The target was a DUF3240 domain-containing protein from Betaproteobacteria. Its binding site spanned helices and neighboring loops, where hydrophobic side chains lay beside a row of acidic ones.

The target sequence was: MSDINHTQLTLILPMALEEAVLDTLLEHPEWVSGFTSMEVSGHGQSQTCDTAAEKVRGRARRVRIDTVMQHADAVQLLALLKSIWPHPEVAYWMTDVQEFGRFV

The starting binder was an antibody Fv with these heavy and light variable domains: VH: QVQLVQSGAEVKKPGSSVKVSCKSSGGSIYYYSISWVRQAPGQGLDWMGGIFRFLDTTAYAQKFQGRVTISADIFSNTAYMELNSLTSEDTAVYFCARHLKPGSPFDVGVWGQGTTVTVSS VL: QSALTQPPAVSGTPGQRVTISCSGSDSDSVLYGLNWYQQFPGTAPKLLIYSYNKRPSVVPDRFSGSKSGTSASLAISGLQSEDEAEYYCAALVLSSNVYVFGGGTQLTVL

Backbone model:
């Protein structure tokens, strides 16, 4: 589909939200065909940390989730996620995708 | 195995307040939402509010806004609900409930045994 | 007045299939994560179904849930006398971030 605009949606969220957010993505196959996740270290300007160890070290364990989808679907997914978790420690960005496909 | 154990039954006079406790014996309440639900005799379930300490959020049903305070002490792993300005219509069983998954604002799954509060003159 | 509407009573005979409906009464409210609870007199509610159609492993498979638009249904197959109880649906109202229960449905096994 040459007229479909794809975007990569990236989410950064606290480890404690991982299971709930991933399950929410799995409930919406109409928007999300797949995603990858990885644990990362957070080094932002935010002062919110989950544990005493995180507060002492000034680093926060986070989950990064990447998913490629139609831009319109990403907008709808973000609206849902913001409604469920309206919290400043959940961050996202979108990146234009020139081409997305599967080898078969 | 998670258990929620609530404080014992209370008899209160109109105009007073009540504070019910809810102690979790498994897993920290910091990572889970805790809800408070009441049930008046012969009536349905009535969500009062909830607390999620991980995101530092508290929500109240509009019906109870201004009369109810929900809090949690992470060190004792205990949640609290305080209801002020009691009337006979506040006679009910008060339940605490833990949500099923960490971070979920839905999926209430584990319930305390309930605390009977009787308000009579 | 709940954002979730249930019939106040349903009945069935042993071995039959019964359904209990739960519908959103406010078209401007977005409901998410609809659950079903069973409550016997004098006891705390028990989770039967979560997220519309998911069943905890301890719940018999004759209990099932479904979704159609803003409506949900609980189905009980092979009805038994011990199924006589009050049943509640509940969901998160996204616009206000509050949890709501339906009015409850008394199931009578005849």
């Amino acid at each position: 589909m040459s007229d479909i605009n794809h975007t990569q949606l990236t989410l950064i969220l606290p480890m404690a939200l991982e299971e709930a957010v991933l399950d929410t993505l799995l409930e919406h196959p109409e928007w999300v065909s797949g995603f990858t996740s990885m644990e990362v270290s957070g080094h932002g300007q935010s002062q919110t940390c989950d544990t005493a160890a995180e507060k002492v070290r000034g680093r926060a364990r986070r989950v990064r989730i990447d998913t490629v989808m139609q831009h319109a679907d990403a907008v709808q997914l973000l609206a849902l996620l913001k409604s469920i978790w309206p919290h400043p420690e959940v961050a996202y960005w979108m990146t234009d995708v020139q081409e997305f496909g599967r080898f078969v | 195995q998670v258990q929620l154990v609530q404080s014992g039954a209370e008899v209160k006079k109109p105009g007073s307040s009540v504070k019910v406790s809810c102690k979790s014996s498994g897993g920290s309440i910091y990572y889970y939402s805790i809800s408070w639900v009441r049930q008046a005799p012969g009536q349905g379930l009535d969500w009062m509010g909830g607390i999620f300490r991980f995101l530092d959020t508290t929500a109240y049903a509009q019906k109870f806004q201004g009369r109810v305070t929900i809090s949690a002490d992470i060190f004792s792993n205990t949640a609290y609900m305080e209801l002020n300005s009691l009337t006979s219509e506040d006679t009910a069983v008060y339940f605490c409930a833990r949500h099923l998954k960490p971070g979920s604002p839905f999926d209430v799954g584990v319930w305390g045994q309930g605390t009977t509060v009787t308000v009579s003159s | 007045q709940s954002a979730l509407t249930q019939p106040p009573a349903v009945s069935g005979t042993p071995g039959q299939r019964v359904t209990i409906s739960c519908s959103g009464s406010d078209s401007d409210s977005v409901l998410y994560g609809l659950n079903w609870y069973q409550q016997f007199p004098g006891t705390a509610p028990k989770l039967l179904i979560y997220s519309y159609n998911k069943r905890p492993s301890v719940v018999p498979d004759r209990f099932s849930g479904s979704k159609s638009g803003t409506s949900a249904s609980l189905a009980i197959s092979g009805l038994q006398s011990e199924d006589e109880a009050e049943y509640y649906c509940a969901a998160l109202v996204l616009s206000s971030n509050v949890y709501v229960f339906g009015g409850g449905t008394q199931l009578t096994v005849l």

All structures and binding effects described here came from computation, and none was measured. Numbering is sequential along each chain rather than by an antibody scheme. Binder residues are labelled heavy or light, and unlabelled residues belong to the target.

In the starting model, CDR-H3 reached from the acidic Glu19 and Asp23 to the hydrophobic Ile84 and Trp85. CDR-H2 covered Pro14, Ala16, Leu17 and His87, while the light chain met Glu27, His28, Leu80 and Ile84. Each candidate was compared with the parent sequence, meaning the best design up to that point.

The heavy F54S candidate showed essentially unchanged predicted binding. This CDR-H2 phenylalanine had rested against Pro14, Ala16, Leu17 and Asp50, whereas serine only grazed Ala16. Heavy Tyr31 also lost its contact with Ala16, but heavy Leu55 gained one with Pro14, which may have partly compensated for the missing ring.

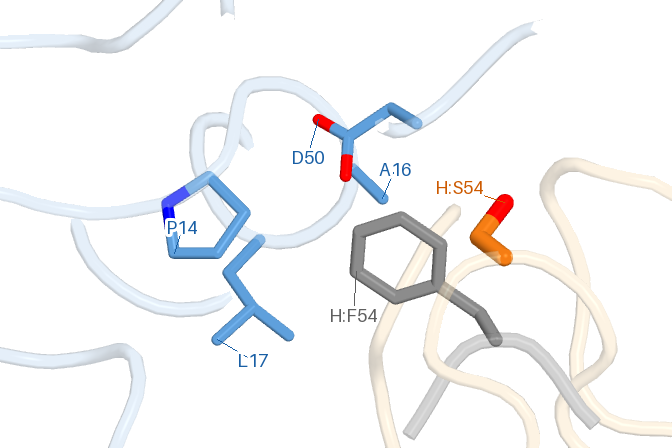
Heavy F54S is shown with the old side chain in gray, the new one in orange, and target Pro14, Ala16, Leu17 and Asp50 in blue. Only one of the repeated predictions is pictured each time, with dashes for its possible hydrogen bonds; only those that persist from model to model count as bonds in the text.

According to the calculations, heavy K101S appeared to compromise binding. The CDR-H3 lysine had lain along Glu19 and formed a salt bridge with Asp23. The serine variant could not be placed reliably, but a short, neutral side chain presumably lacked both the reach and the charge to engage those acids.

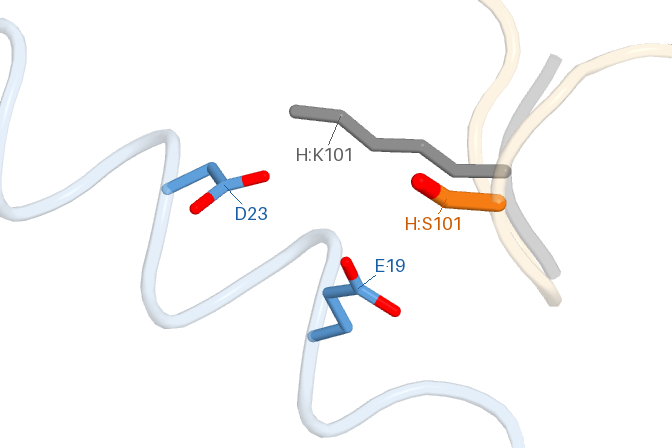
Heavy K101S is shown with target Glu19 and Asp23.

Heavy P102M, when modelled in the parent sequence, seemed inconsequential for binding. Proline at this CDR-H3 position had only brushed Ala16, Glu19 and Ala20. Methionine settled against Ala16, yet that added nonpolar contact brought no evident benefit.

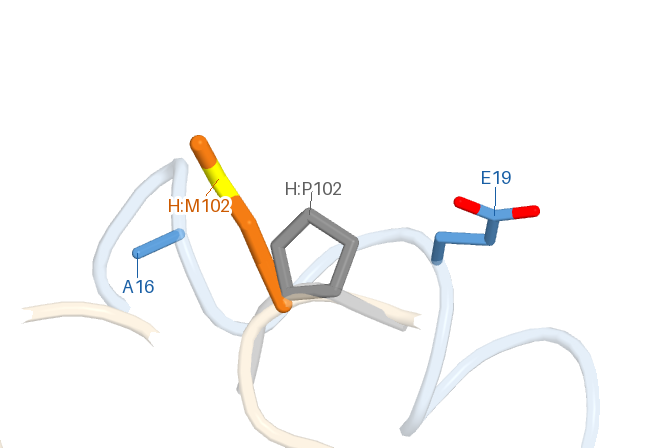
Heavy P102M is shown with target Ala16 and Glu19.

Predicted binding by the heavy Y30H candidate trailed that of the parent sequence. The CDR-H1 tyrosine had made only glancing contact with Asp50, and no dependable arrangement emerged for histidine. The contacts therefore left the loss unexplained.

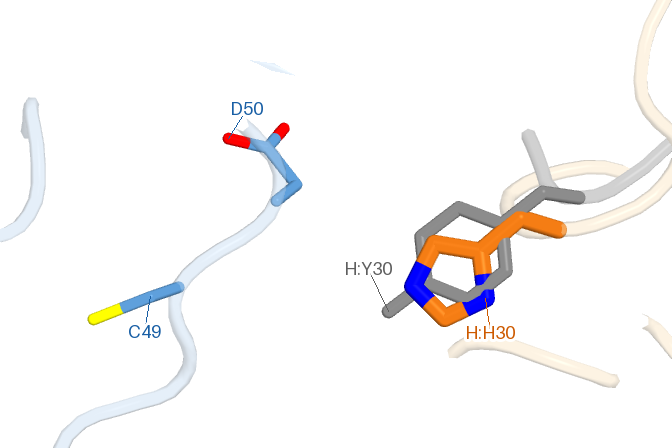
Heavy Y30H is shown with target Cys49 and Asp50.

With heavy R53T, the antibody was predicted to bind about as tightly. Neither arginine nor threonine at this CDR-H2 position kept a consistent contact with the target. Heavy Lys101 picked up a salt bridge with Glu19, without any overall gain.

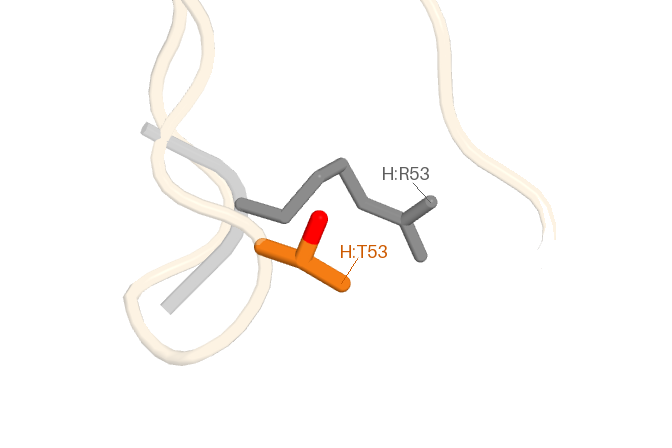
Heavy R53T is shown, with no target residue near enough to draw.

Once the binder acquired light Y32F, the complex was expected to be less stable. This CDR-L1 tyrosine had hydrogen-bonded to His28 while leaning on Leu80 and Ile84. Phenylalanine keeps the ring but lacks the hydroxyl, so the hydrogen bond was the likely casualty, although the variant's structure was too uncertain to confirm it.

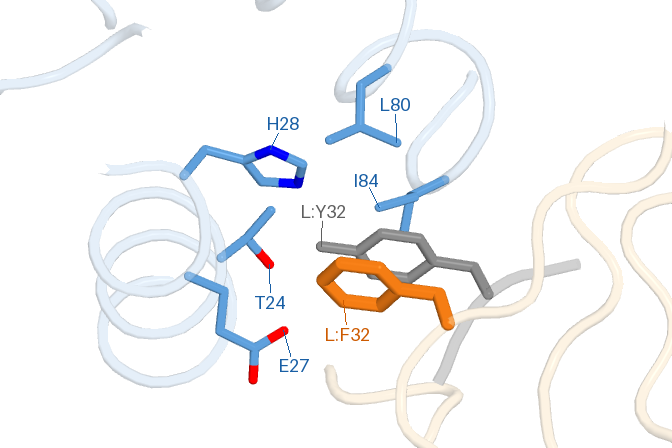
Light Y32F is shown with target Thr24, Glu27, His28, Leu80 and Ile84.

The heavy Y30F candidate showed little change in computed binding. Phenylalanine lay against Asp50, which tyrosine had scarcely reached. Together with the histidine result, this suggested that the hydroxyl was dispensable here, and that a six-membered aromatic ring suited the position better than a smaller, more polar imidazole.

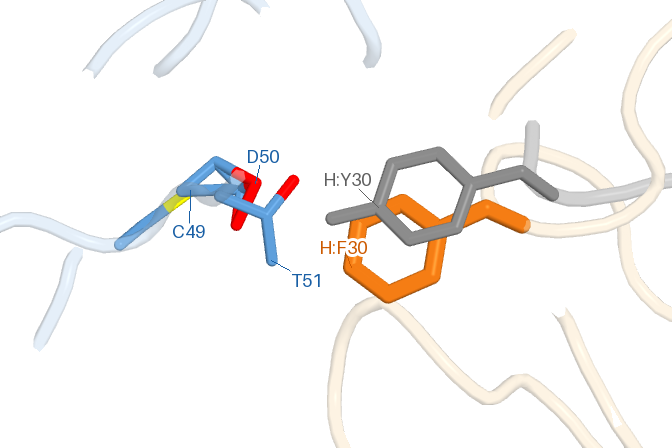
Heavy Y30F is shown with target Cys49, Asp50 and Thr51.

In the predictions, heavy P102K appeared to boost binding. Lysine skimmed Ala16, Glu19 and Ala20 just as proline had, so direct contacts did not account for the gain. Because the similarly long but uncharged methionine had been neutral, attraction to the acidic surface around Glu19 was a plausible cause. The substitution became part of the parent sequence.

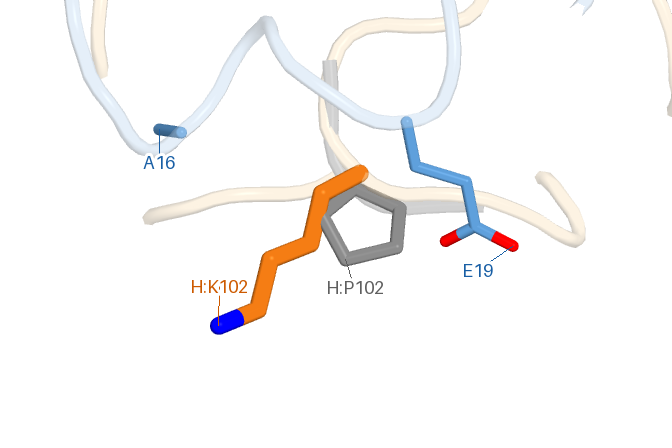
Heavy P102K is shown with target Ala16 and Glu19.

Light D28N, when placed in this new parent sequence, seemed to make no difference to predicted binding. Neither side chain at this CDR-L1 position engaged the target steadily. Removing a negative charge here did not help, which suggested that the placement of charge mattered more than the antibody's net charge.

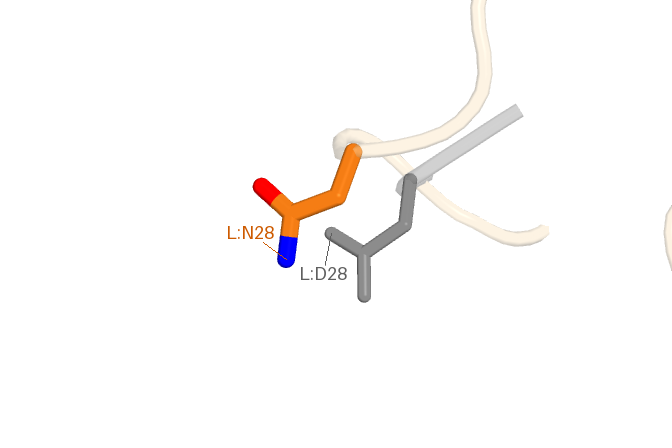
Light D28N is shown, with no target residue near enough to draw.

Computed binding by the heavy F52L candidate surpassed that of the parent sequence. In the parent, this CDR-H2 phenylalanine had pressed on Leu17, whereas its replacement made no lasting target contact. Instead, heavy Phe54 regained the contact with Leu17 seen in the starting model, and heavy Lys102 closed onto Ala16. The smaller side chain may have let its neighbors seat better, and it was carried forward alongside heavy P102K.

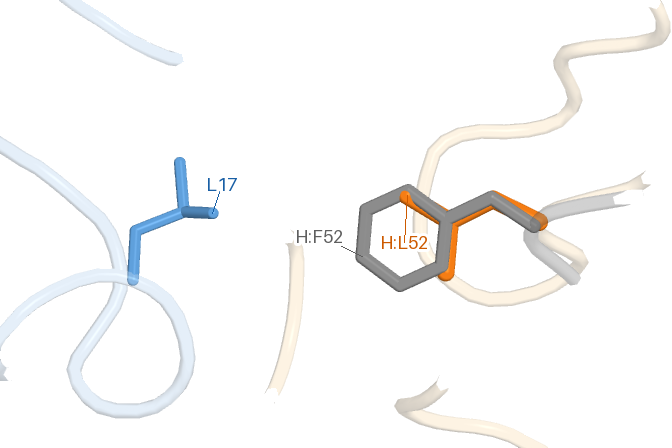
Heavy F52L is shown with target Leu17.

With heavy S104A, the modelled antibody appeared to bind less tightly. The CDR-H3 serine had lightly touched Ala20, and alanine did the same while also grazing Trp85. Larger changes occurred elsewhere: heavy Phe106 left Ile84, and light Tyr32 lost both its hydrogen bond and its packing with His28, although light Leu94 gained contact with Ile84. The serine hydroxyl may have supported a loop shape on which other contacts depended.

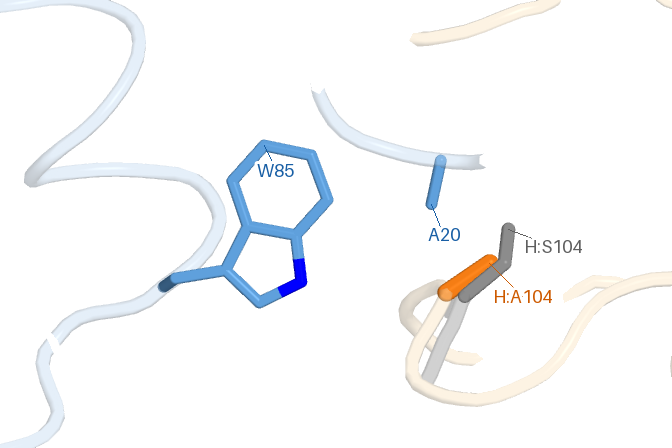
Heavy S104A is shown with target Ala20 and Trp85.

When the binder took on heavy F106M, the complex was predicted to be more stable. Both side chains at this CDR-H3 position nestled against Ile84 and Trp85. Nearby, heavy Lys101 gained contact with Ala20, while heavy Pro105 lost contact with Trp85. Flexible methionine perhaps fitted the same hydrophobic surface more comfortably than a rigid ring. It joined the earlier substitutions, making the parent sequence heavy F52L/P102K/F106M.

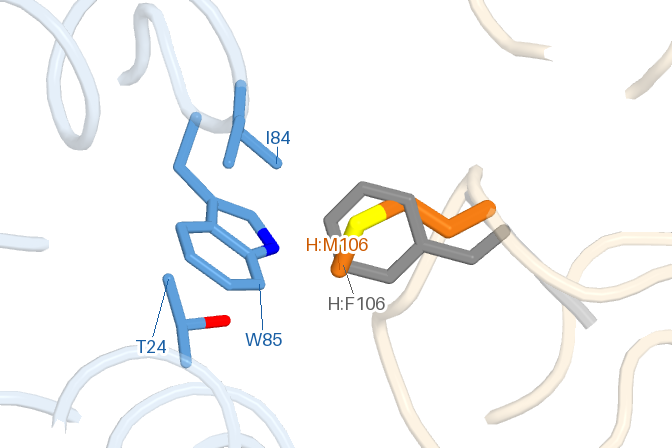
Heavy F106M is shown with target Thr24, Ile84 and Trp85.

The heavy K101R candidate showed about the same predicted binding. Arginine preserved the Asp23 salt bridge and the contact with Glu19, but not that with Ala20. Light Tyr32 and light Ser51 gained hydrogen bonds to Glu27, and light Lys54 gained a salt bridge with Asp23. These additions gave no net advantage, and lysine stayed, though either long, positive side chain seemed to serve.

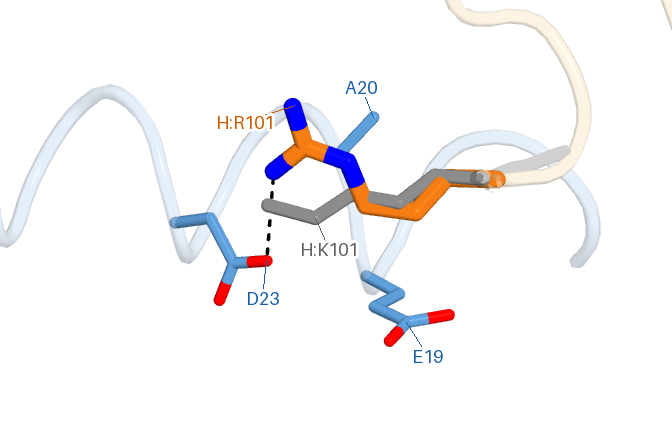
Heavy K101R is shown with target Glu19, Ala20 and Asp23.

By calculation, heavy T57S appeared to be neutral. The CDR-H2 threonine had rested on His87, which serine only just reached. Threonine's extra methyl group thus seemed to contribute little, and the parent sequence was kept.

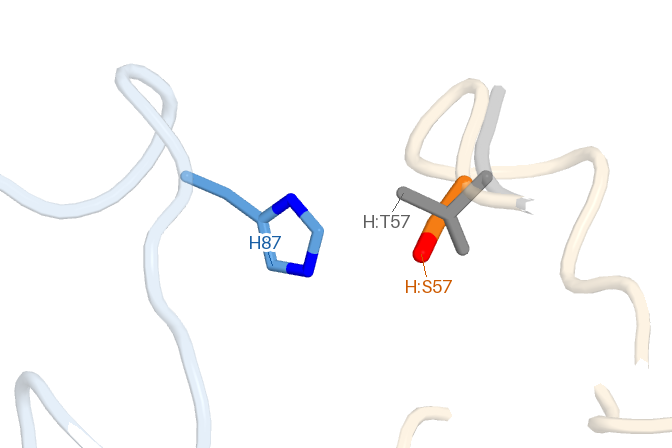
Heavy T57S is shown with target His87.

Heavy K102L, when modelled in the parent sequence, seemed strongly unfavorable to binding. Lysine had lain against Ala16, and the leucine variant yielded no trustworthy bound structure. Losing the positive charge near Glu19 probably contributed. Since uncharged proline and methionine had been tolerated in an earlier background, leucine's branched shape may also have fitted poorly.

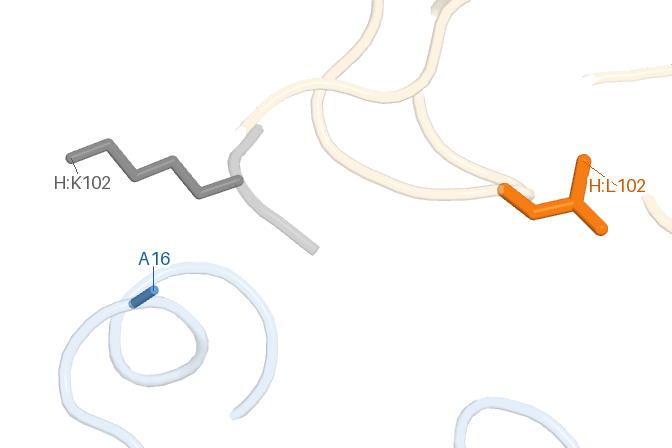
Heavy K102L is overlaid on the parent's pose beside target Ala16.

Predicted binding by the heavy P105W candidate fell far behind that of the parent sequence. The CDR-H3 proline had sat against Ile84, but tryptophan found no stable contact. Heavy Met106 also lost Ile84 and Trp85, and heavy Lys101 lost Ala20. Exchanging a compact residue that restrains the backbone for a bulky indole probably disturbed the loop as a whole.

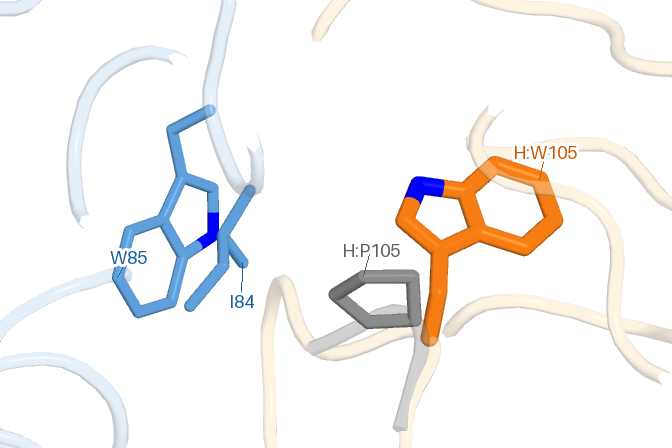
Heavy P105W is shown with target Ile84 and Trp85.

With heavy G103M, the antibody was expected to bind less tightly. Methionine kept this CDR-H3 glycine's backbone hydrogen bond to Trp85 and added packing against Pro14, Ala16 and Leu17. Heavy Tyr31 gained a hydrogen bond to the Asp50 backbone, and heavy Pro105 reached Trp85. However, heavy Phe54 traded Ala16 and Leu17 for Thr48, and heavy Lys101 lost Ala20. The new side chain may have competed for surface that was already covered, or strained a turn suited to glycine.

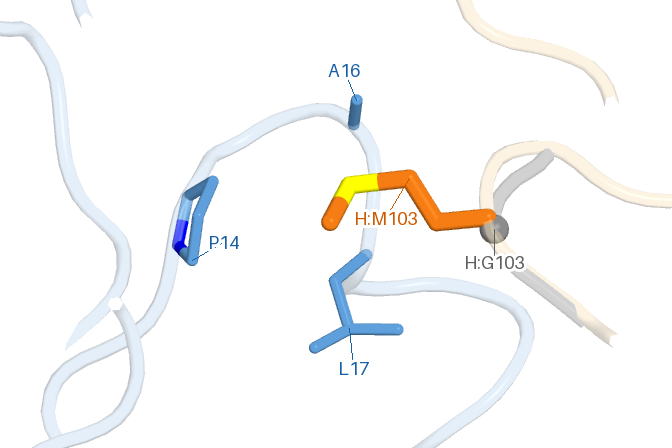
Heavy G103M is shown with target Pro14, Ala16 and Leu17.

After the binder acquired heavy K101Y, the complex was computed to be much less stable. Lysine had contacted Glu19 and Ala20 and paired with Asp23, while the tyrosine variant's placement remained unresolved. With serine also unfavorable and arginine tolerated, the simplest reading was that this position needed a positive charge, which bulk could not replace.

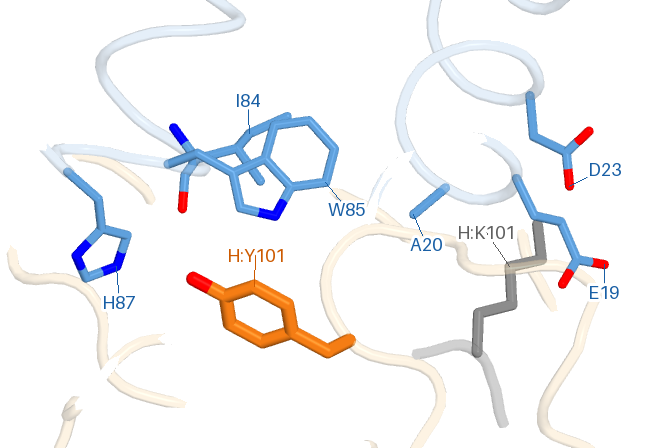
Heavy K101Y is overlaid on the parent's pose with target Glu19, Ala20, Asp23, Ile84, Trp85 and His87.

The best design overall was heavy F52L/P102K/F106M, with the light chain unchanged. It was predicted to bind far better than the starting antibody, and its interface was modelled with moderate confidence.

Its sequence was: VH: QVQLVQSGAEVKKPGSSVKVSCKSSGGSIYYYSISWVRQAPGQGLDWMGGILRFLDTTAYAQKFQGRVTISADIFSNTAYMELNSLTSEDTAVYFCARHLKKGSPMDVGVWGQGTTVTVSS VL: QSALTQPPAVSGTPGQRVTISCSGSDSDSVLYGLNWYQQFPGTAPKLLIYSYNKRPSVVPDRFSGSKSGTSASLAISGLQSEDEAEYYCAALVLSSNVYVFGGGTQLTVL

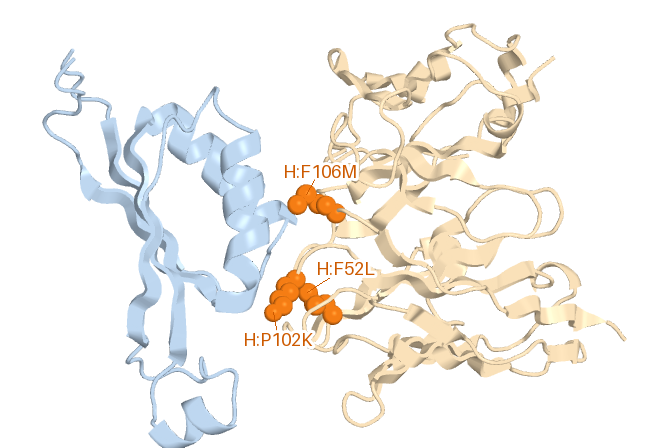
The whole final complex is shown with the target in pale blue, the binder in pale orange, and the side chains of heavy F52L/P102K/F106M as orange spheres.

Against this target, the predictions favored positive side chains facing the acidic helix. These were lysine or arginine at heavy 101 to pair with Asp23, and lysine at heavy 102 near Ala16 and Glu19. Light Lys54 added a salt bridge with Glu27, though it was never varied. On the hydrophobic patch around Ile84 and Trp85, the predictions favored compact proline at heavy 105 and flexible methionine at heavy 106, supported by heavy Gly103 and heavy Ser104. Light 32 was better as tyrosine, which offered a ring to Leu80 and Ile84 and a hydroxyl to His28.

Near Leu17, leucine was preferred to phenylalanine at heavy 52, while heavy 53, 54 and 57 tolerated smaller polar residues. The changes to avoid, by these predictions, were removing the charge at heavy 101 or 102, adding bulk at heavy 103 or 105, deleting the hydroxyl at heavy 104 or light 32, and placing histidine at heavy 30.